# Designing a minibinder against a Prochlorococcus cupin

The target is a cupin type-2 domain-containing protein from Prochlorococcus.

Target sequence: MLQKIFSLIAFMAFSLMSYAPSAIAVEDKPPVDVQELFTSTKPIYGESFTYPEGKGEMRLYKVDVQPGGIVPLHFHEAPLTSYIEEGQLTLKTKKGKSTTFREGDSFVLSADTPPHTMANNGKVPAVMWVTVAAAEGVPTLTNVEG

Starting binder: DYSEYFFSSSDLAREIFDRLSPEEQEQVLEAIEEAMRKNPDGFLVFYFKLDDNGVIRLYANGKLIFARAD

Backbone model:
């Protein structure tokens, strides 16, 4: 590559082209690159979901959970999509059903998902991104009081 | 009673909790319940930290809510 560049190119414009990158990507990528990472109609431990009535309110959260961290028992009225960027998180329902989500996993929680906890039973921090399709006045979650 | 679902969710939390005296365990449960009452509809993350000196701390959303000196 370098040898061909130096031998094939004349003069001033060449010098720019010689150092203009054949280092420019050998691989051609389109100006827009779209990859579907996740799609689902089925919430975890549920059958389906609908969007809440009223004026829409989209919400985005970054949730950081240290090893041994616990999100206490709660439920959702609005549907949400979660994506695990780092580490792992375990969802556990009141009935004891358990699912561990790991880096790269996506899932849906909704009103049809039973009340649950979320815990980091791993050894590294977990990072989860949560997008909620809510409506004004509908909470992202409701913590279950004792 | 929050303890039924809280400590069944994390082996680490259960192990640390079991190291506490009954009186300290009651203080932890009260601290958890108070934090949940103050934040009924927002994200709430609890975690225990055991430091090198054996000091046990409990945090809710990064705020210290219980501590035991060794």
């Amino acid at each position: 590559m370098l040898q061909k560049i130096f031998s094939l190119i004349a003069f001033m414009a060449f010098s720019l082209m010689s150092y203009a990158p054949s280092a420019i990507a050998v691989e051609d990528k389109p100006p827009v690159d779209v990859q579907e990472l996740f799609t689902s109609t089925k919430p975890i431990y549920g059958e389906s979901f609908t969007y809440p009535e009223g004026k829409g309110e989209m919400r985005l959260y970054k949730v950081d959970v240290q090893p041994g961290g616990i999100v206490p028992l709660h439920f959702h009225e609005a549907p949400l999509t979660s994506y695990i960027e780092e580490g792992q998180l375990t969802l556990k329902t009141k009935k004891g059903k358990s699912t561990t989500f790991r880096e790269g996993d996506s899932f849906v929680l909704s009103a049809d998902t039973p009340p649950h906890t979320m815990a980091n039973n791993g050894k590294v921090p977990a990072v989860m991104w949560v997008t909620v399709a809510a409506a004004e006045g509908v909470p992202t979650l409701t913590n279950v009081e004792g | 009673d929050y303890s039924e679902y809280f400590f069944s969710s994390s082996d680490l939390a259960r192990e640390i909790f079991d190291r506490l005296s009954p009186e300290e365990q009651e203080q932890v449960l009260e601290a958890i319940e108070e934090a949940m009452r103050k934040n009924p509809d927002g994200f709430l993350v609890f975690y225990f930290k055991l430091d090198d000196n054996g000091v046990i701390r409990l945090y809710a959303n990064g705020k210290l809510i219980f501590a035991r000196a060794d």

All structures and effects here are computed rather than measured, with each effect drawn from a comparison of predicted interfaces.

## The binder's strand and opening helices

With L12N/F46I, predicted affinity stands far below that of the starting design, which remains the current lead. Binder Leu12 only grazes target Gly68, while binder Phe46 pairs its backbone with target Ile70 and rests against Pro72. The variant cannot be placed reliably on the target, so its contacts are unknown and either mutation could be responsible.

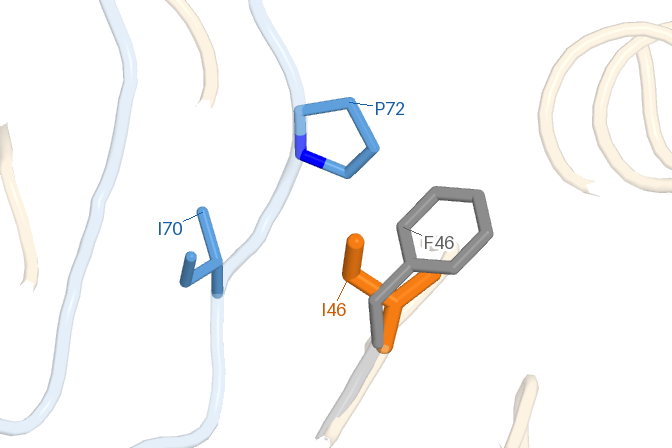
F46I beside target Ile70 and Pro72, with the old side chain in gray, the new one in orange and target residues in blue. Dashes in these pictures mark polar contacts in a single prediction; some don't hold up in repeat predictions, and the text doesn't count them.

Compared with the current lead, the binder carrying F6V shows a large predicted loss of affinity. Phe6, in the first helix, lies against target Ile70, whereas valine only skims Ile70 and Thr117. Binder Phe7 and Ala13 move onto Ile70, but apparently cannot replace the broad hydrophobic face of the ring.

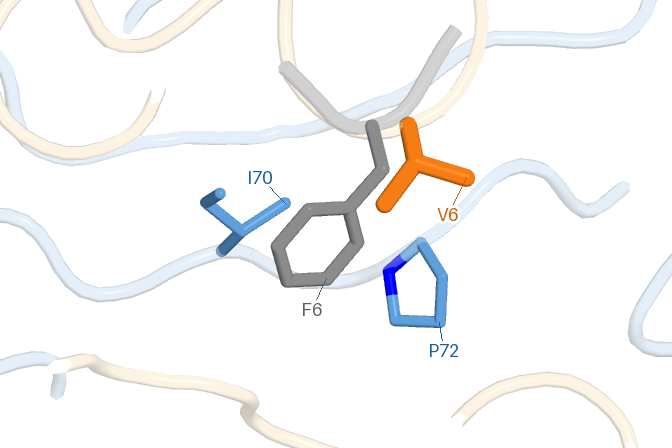
F6V with target Ile70 and Pro72.

## The loop leading into the strand

The modelled effect of D41G/Y47T is improved target engagement, making this the current lead. Binder Asp41 sits against target Pro139; glycine instead forms backbone hydrogen bonds with Thr140 and Leu141, and the loop gives up its hydrogen bonds to target Asn143. Binder position 47 makes only light contact either way. Glycine's flexibility may let the loop settle differently, though neither mutation is tested alone.

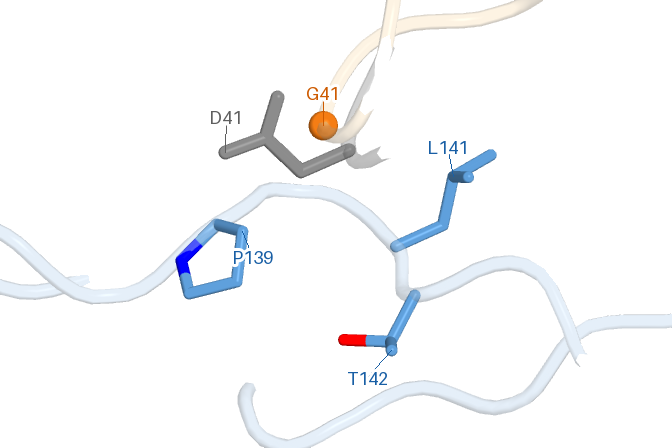
D41G with target Pro139, Leu141 and Thr142.

E33Y/F43D appears to impair predicted binding severely. Binder Phe43 nestles among target Tyr61, Val63, Val130, Thr140 and Leu141, while aspartate holds no lasting contact, and the Gly41 hydrogen bonds vanish too. Binder position 33 merely goes from no stable contact to brushing target Glu145. The likelier culprit is the aspartate, since a charge is costly to bury in a greasy pocket.

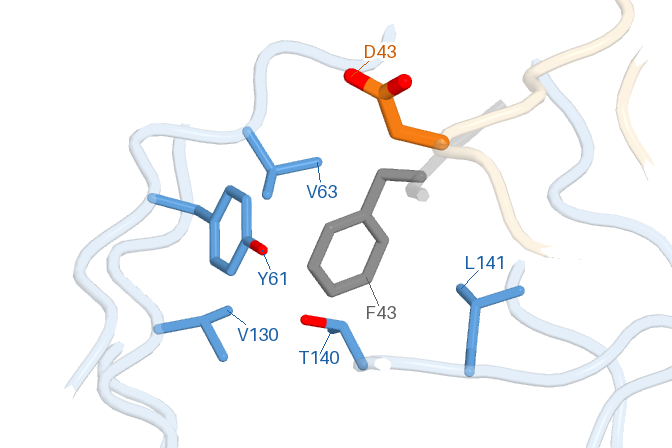
F43D with target Tyr61, Val63, Val130, Thr140 and Leu141.

After Y2F/G42E, computed affinity stands above that of the current lead, and both mutations are carried forward. Binder position 2 grazes the target's C-terminal tail before and after, as position 42 does target Leu141. The Gly41 backbone hydrogen bonds are actually lost, so the contacts do not explain the gain.

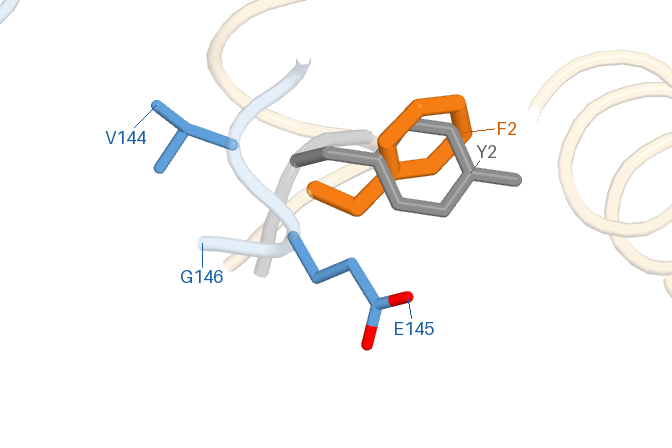
Y2F with target Val144, Glu145 and Gly146.

Relative to the current lead, the binder carrying F43I gains predicted affinity and takes its place. Isoleucine keeps the contacts with target Tyr61, Val63, Thr140 and Leu141, but no longer reaches Val130. A compact, branched hydrophobe may simply fit this pocket more comfortably than a ring, even though it touches less of it.

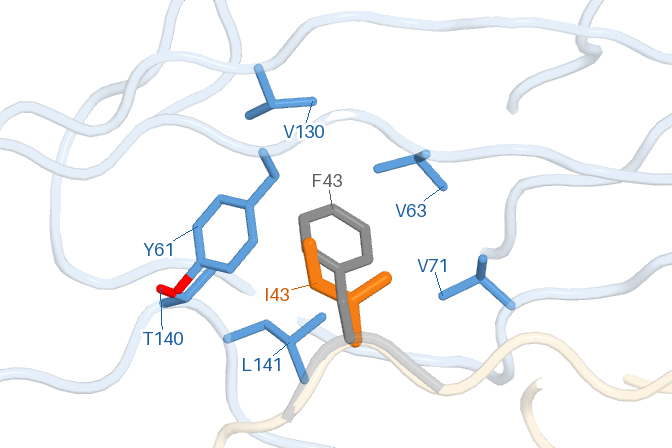
F43I with target Tyr61, Val63, Val71, Val130, Thr140 and Leu141.

## Around the first helix and the target's hydrophobic pocket

For F6I/S10N, modelled engagement is sharply reduced. Binder Phe6 covers target Ile70 and Pro72 in the current lead, and isoleucine only brushes them. Binder Asn10 keeps the serine's contact with Ile70, adds Gly68, and hydrogen bonds to target Asn121 and the backbone of Asn120. The weakened packing echoes F6V, although the asparagine may carry a cost of its own despite its new bonds.

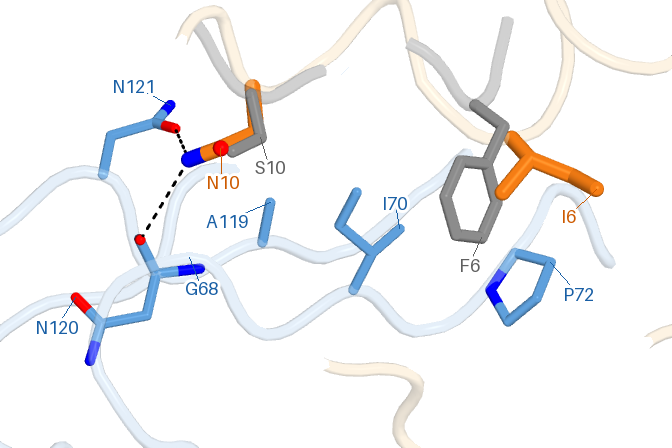
F6I/S10N with target Gly68, Ile70, Pro72, Ala119, Asn120 and Asn121.

S9Y is predicted to weaken binding greatly. The small hydroxyl side chain of binder Ser9 suits its hydrogen bond to target Thr117. Tyrosine trades that bond for packing against Lys92 and Thr117 and a bond to the Thr93 backbone, while binder Ser8 loses its backbone bond to Lys92. The ring is probably too bulky for the helix to sit as before.

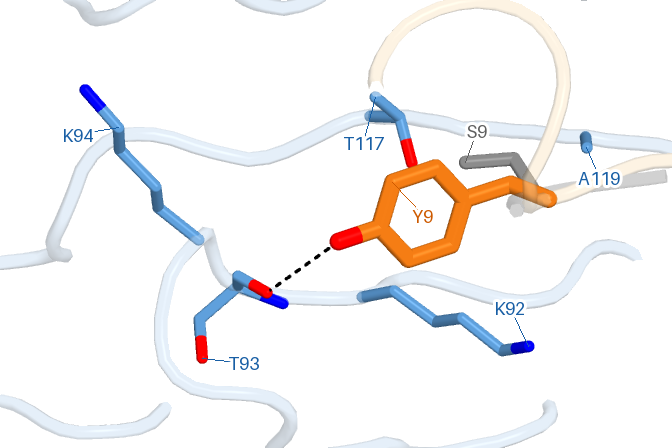
S9Y with target Lys92, Thr93, Lys94, Thr117 and Ala119.

With I43A, expected affinity falls below that of the current lead. Alanine lets go of target Tyr61, Val63 and Thr140 and only just reaches Leu141. Smaller is therefore not always better here: a methyl group presumably leaves the pocket underfilled.

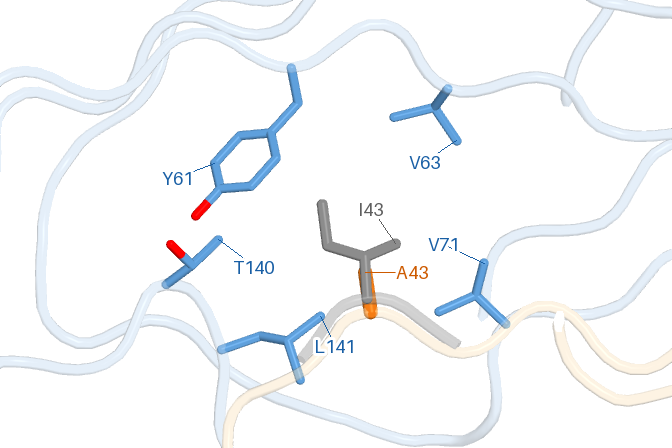
I43A with target Tyr61, Val63, Val71, Thr140 and Leu141.

Against the current lead, the Y5K/F6I variant shows a predicted loss of affinity. Binder Tyr5 lies on target Leu73 and Lys94. Lysine leaves Lys94 but stays on Leu73, reaches Gly146, and hydrogen bonds to the backbones of Leu73 and Glu145. Binder Ile6 again only skims target Ile70 and Pro72, which plausibly contributes, but the two effects cannot be separated.

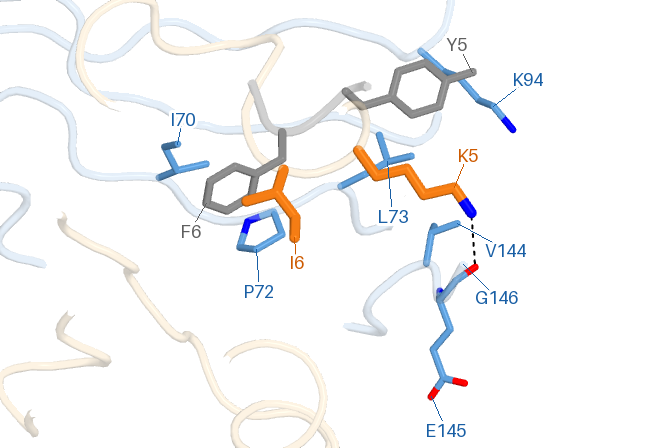
Y5K/F6I with target Ile70, Pro72, Leu73, Lys94, Val144, Glu145 and Gly146.

## Around target Ile70 and Pro72

The computed effect of L44Q leaves engagement comparable to the current lead, and the mutation is not kept. Binder Leu44 has only glancing contact with target Ile70, Val71 and Pro72; glutamine does the same and also grazes Asn143. This position seems peripheral enough to accept a polar side chain.

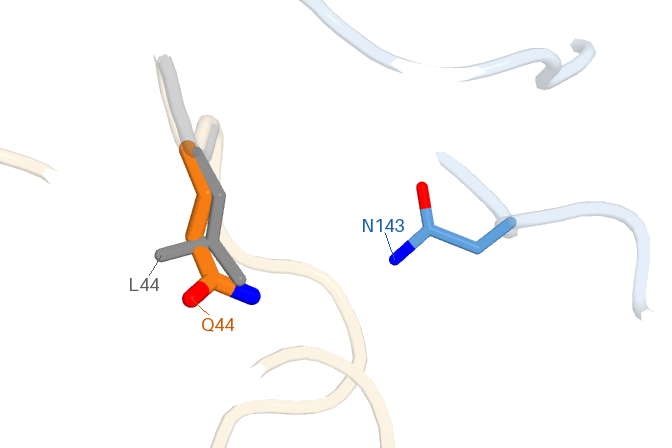
L44Q with target Asn143.

Y5W/F46L appears to impair binding in the prediction. Tryptophan at binder position 5 stays on target Lys94 but loses Leu73. Binder Leu46 preserves both the backbone pairing with target Ile70 and the packing on Pro72. The visible loss is thus at position 5, though a poorer fit of leucine cannot be excluded.

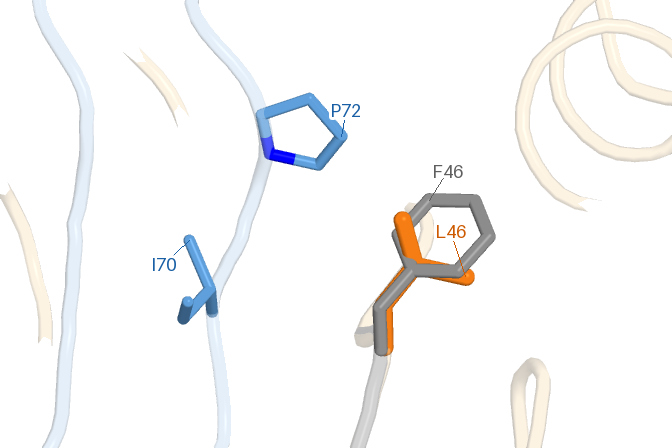
F46L with target Ile70 and Pro72.

After F6M/M36T, modelled affinity is lower than that of the current lead. Binder Met6 still lies against target Ile70 and Pro72, while the shorter threonine at binder position 36 keeps target Asn143 but loses Pro72. Less cover over the proline could explain the drop, as could swapping a rigid ring for a flexible chain.

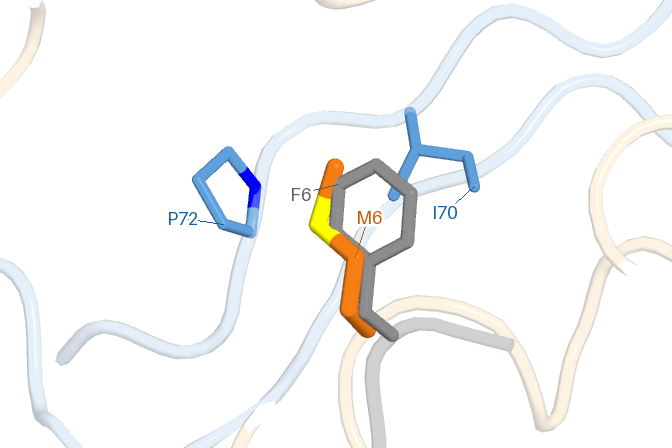
F6M with target Ile70 and Pro72.

In comparison with the current lead, the binder carrying D1Q/A13P loses a great deal of predicted affinity. Binder position 1 loses only a faint touch on target Gly146. Binder Ala13 grazes target Gly68 and Ile70, whereas proline presses on Gly68. These small shifts hardly explain the outcome. Proline, which lacks a backbone NH, may distort the second helix, but it is not tested alone.

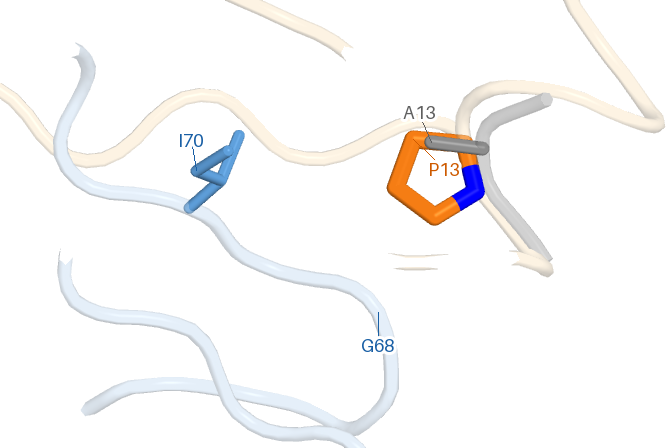
A13P with target Gly68 and Ile70.

## The pocket and the strand together

For I43F/F46I, predicted engagement is reduced. Binder Phe43 regains target Val130, the Gly41 backbone bonds return, and binder Glu42 hydrogen bonds to target Tyr61. Binder Ile46 retains the contacts with target Ile70 and Pro72. More contacts evidently need not mean a better design. Since this undoes the favorable F43I mutation, the cost of Ile46 itself is unclear.

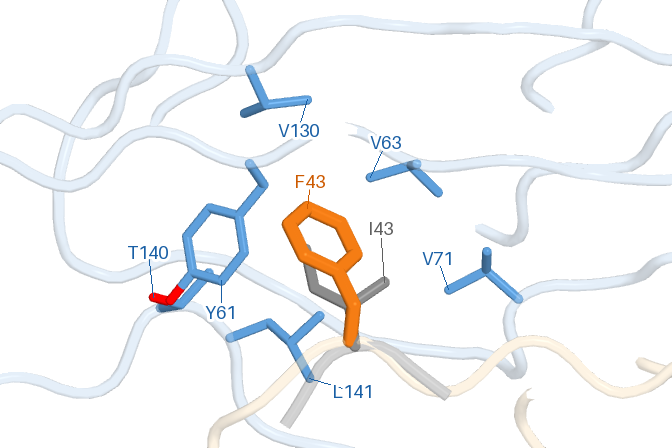
I43F with target Tyr61, Val63, Val71, Val130, Thr140 and Leu141.

I43F/F46A is expected to impair binding severely. The loop makes the same new contacts as in the previous variant, and binder Ala46 still pairs with the backbone of target Ile70, but it no longer packs on Pro72. These two variants differ only at position 46, so the deeper drop points to a need for hydrophobic bulk there.

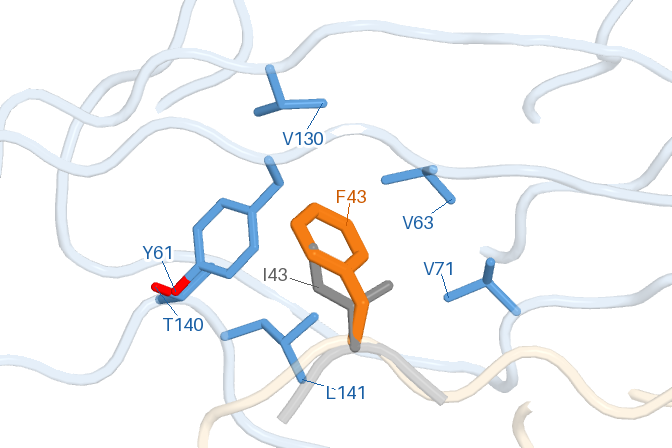
I43F, from the I43F/F46A variant, with target Tyr61, Val63, Val71, Val130, Thr140 and Leu141.

## What the target asks of a binder

The best design carries Y2F/D41G/G42E/F43I/Y47T. It is predicted to bind far better than the starting design, with a confidently modelled interface.

Final binder: DFSEYFFSSSDLAREIFDRLSPEEQEQVLEAIEEAMRKNPGEILVFTFKLDDNGVIRLYANGKLIFARAD

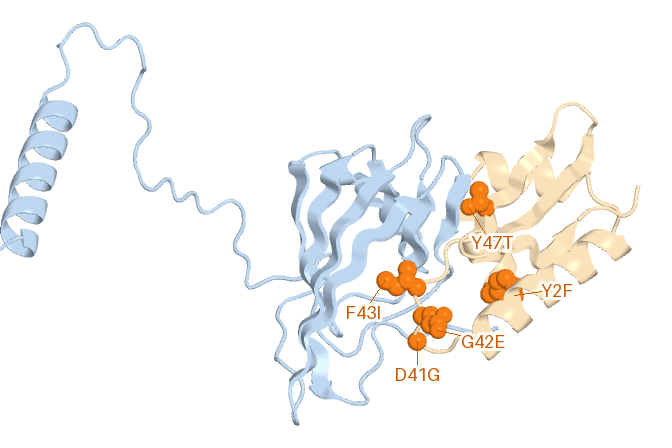
The final complex, with the target in pale blue, the binder in pale orange and side chains that differ from the start as orange spheres.

The predictions favor hydrophobic cover over target Ile70 and Pro72. Phenylalanine serves best among the residues tried at binder positions 6 and 46, with the backbone of 46 paired to Ile70 and binder Met36 also resting on Pro72. The pocket formed by target Tyr61, Val63, Thr140 and Leu141 prefers a medium-sized hydrophobe at binder position 43, where isoleucine outperforms both phenylalanine and alanine.

Along the first helix, the predictions favor a small hydrogen-bonding serine at position 9, facing target Thr117, and more tentatively a tyrosine at position 5, spanning target Leu73 and Lys94. Binder position 44 tolerates glutamine.

They disfavor valine at binder position 6, a bulky ring at 9 and alanine at 43 or 46. On the evidence of paired mutations, a charge at 43 and proline at 13 are also best avoided. Extra hydrogen bonds are not predicted to rescue the variants that lose hydrophobic packing.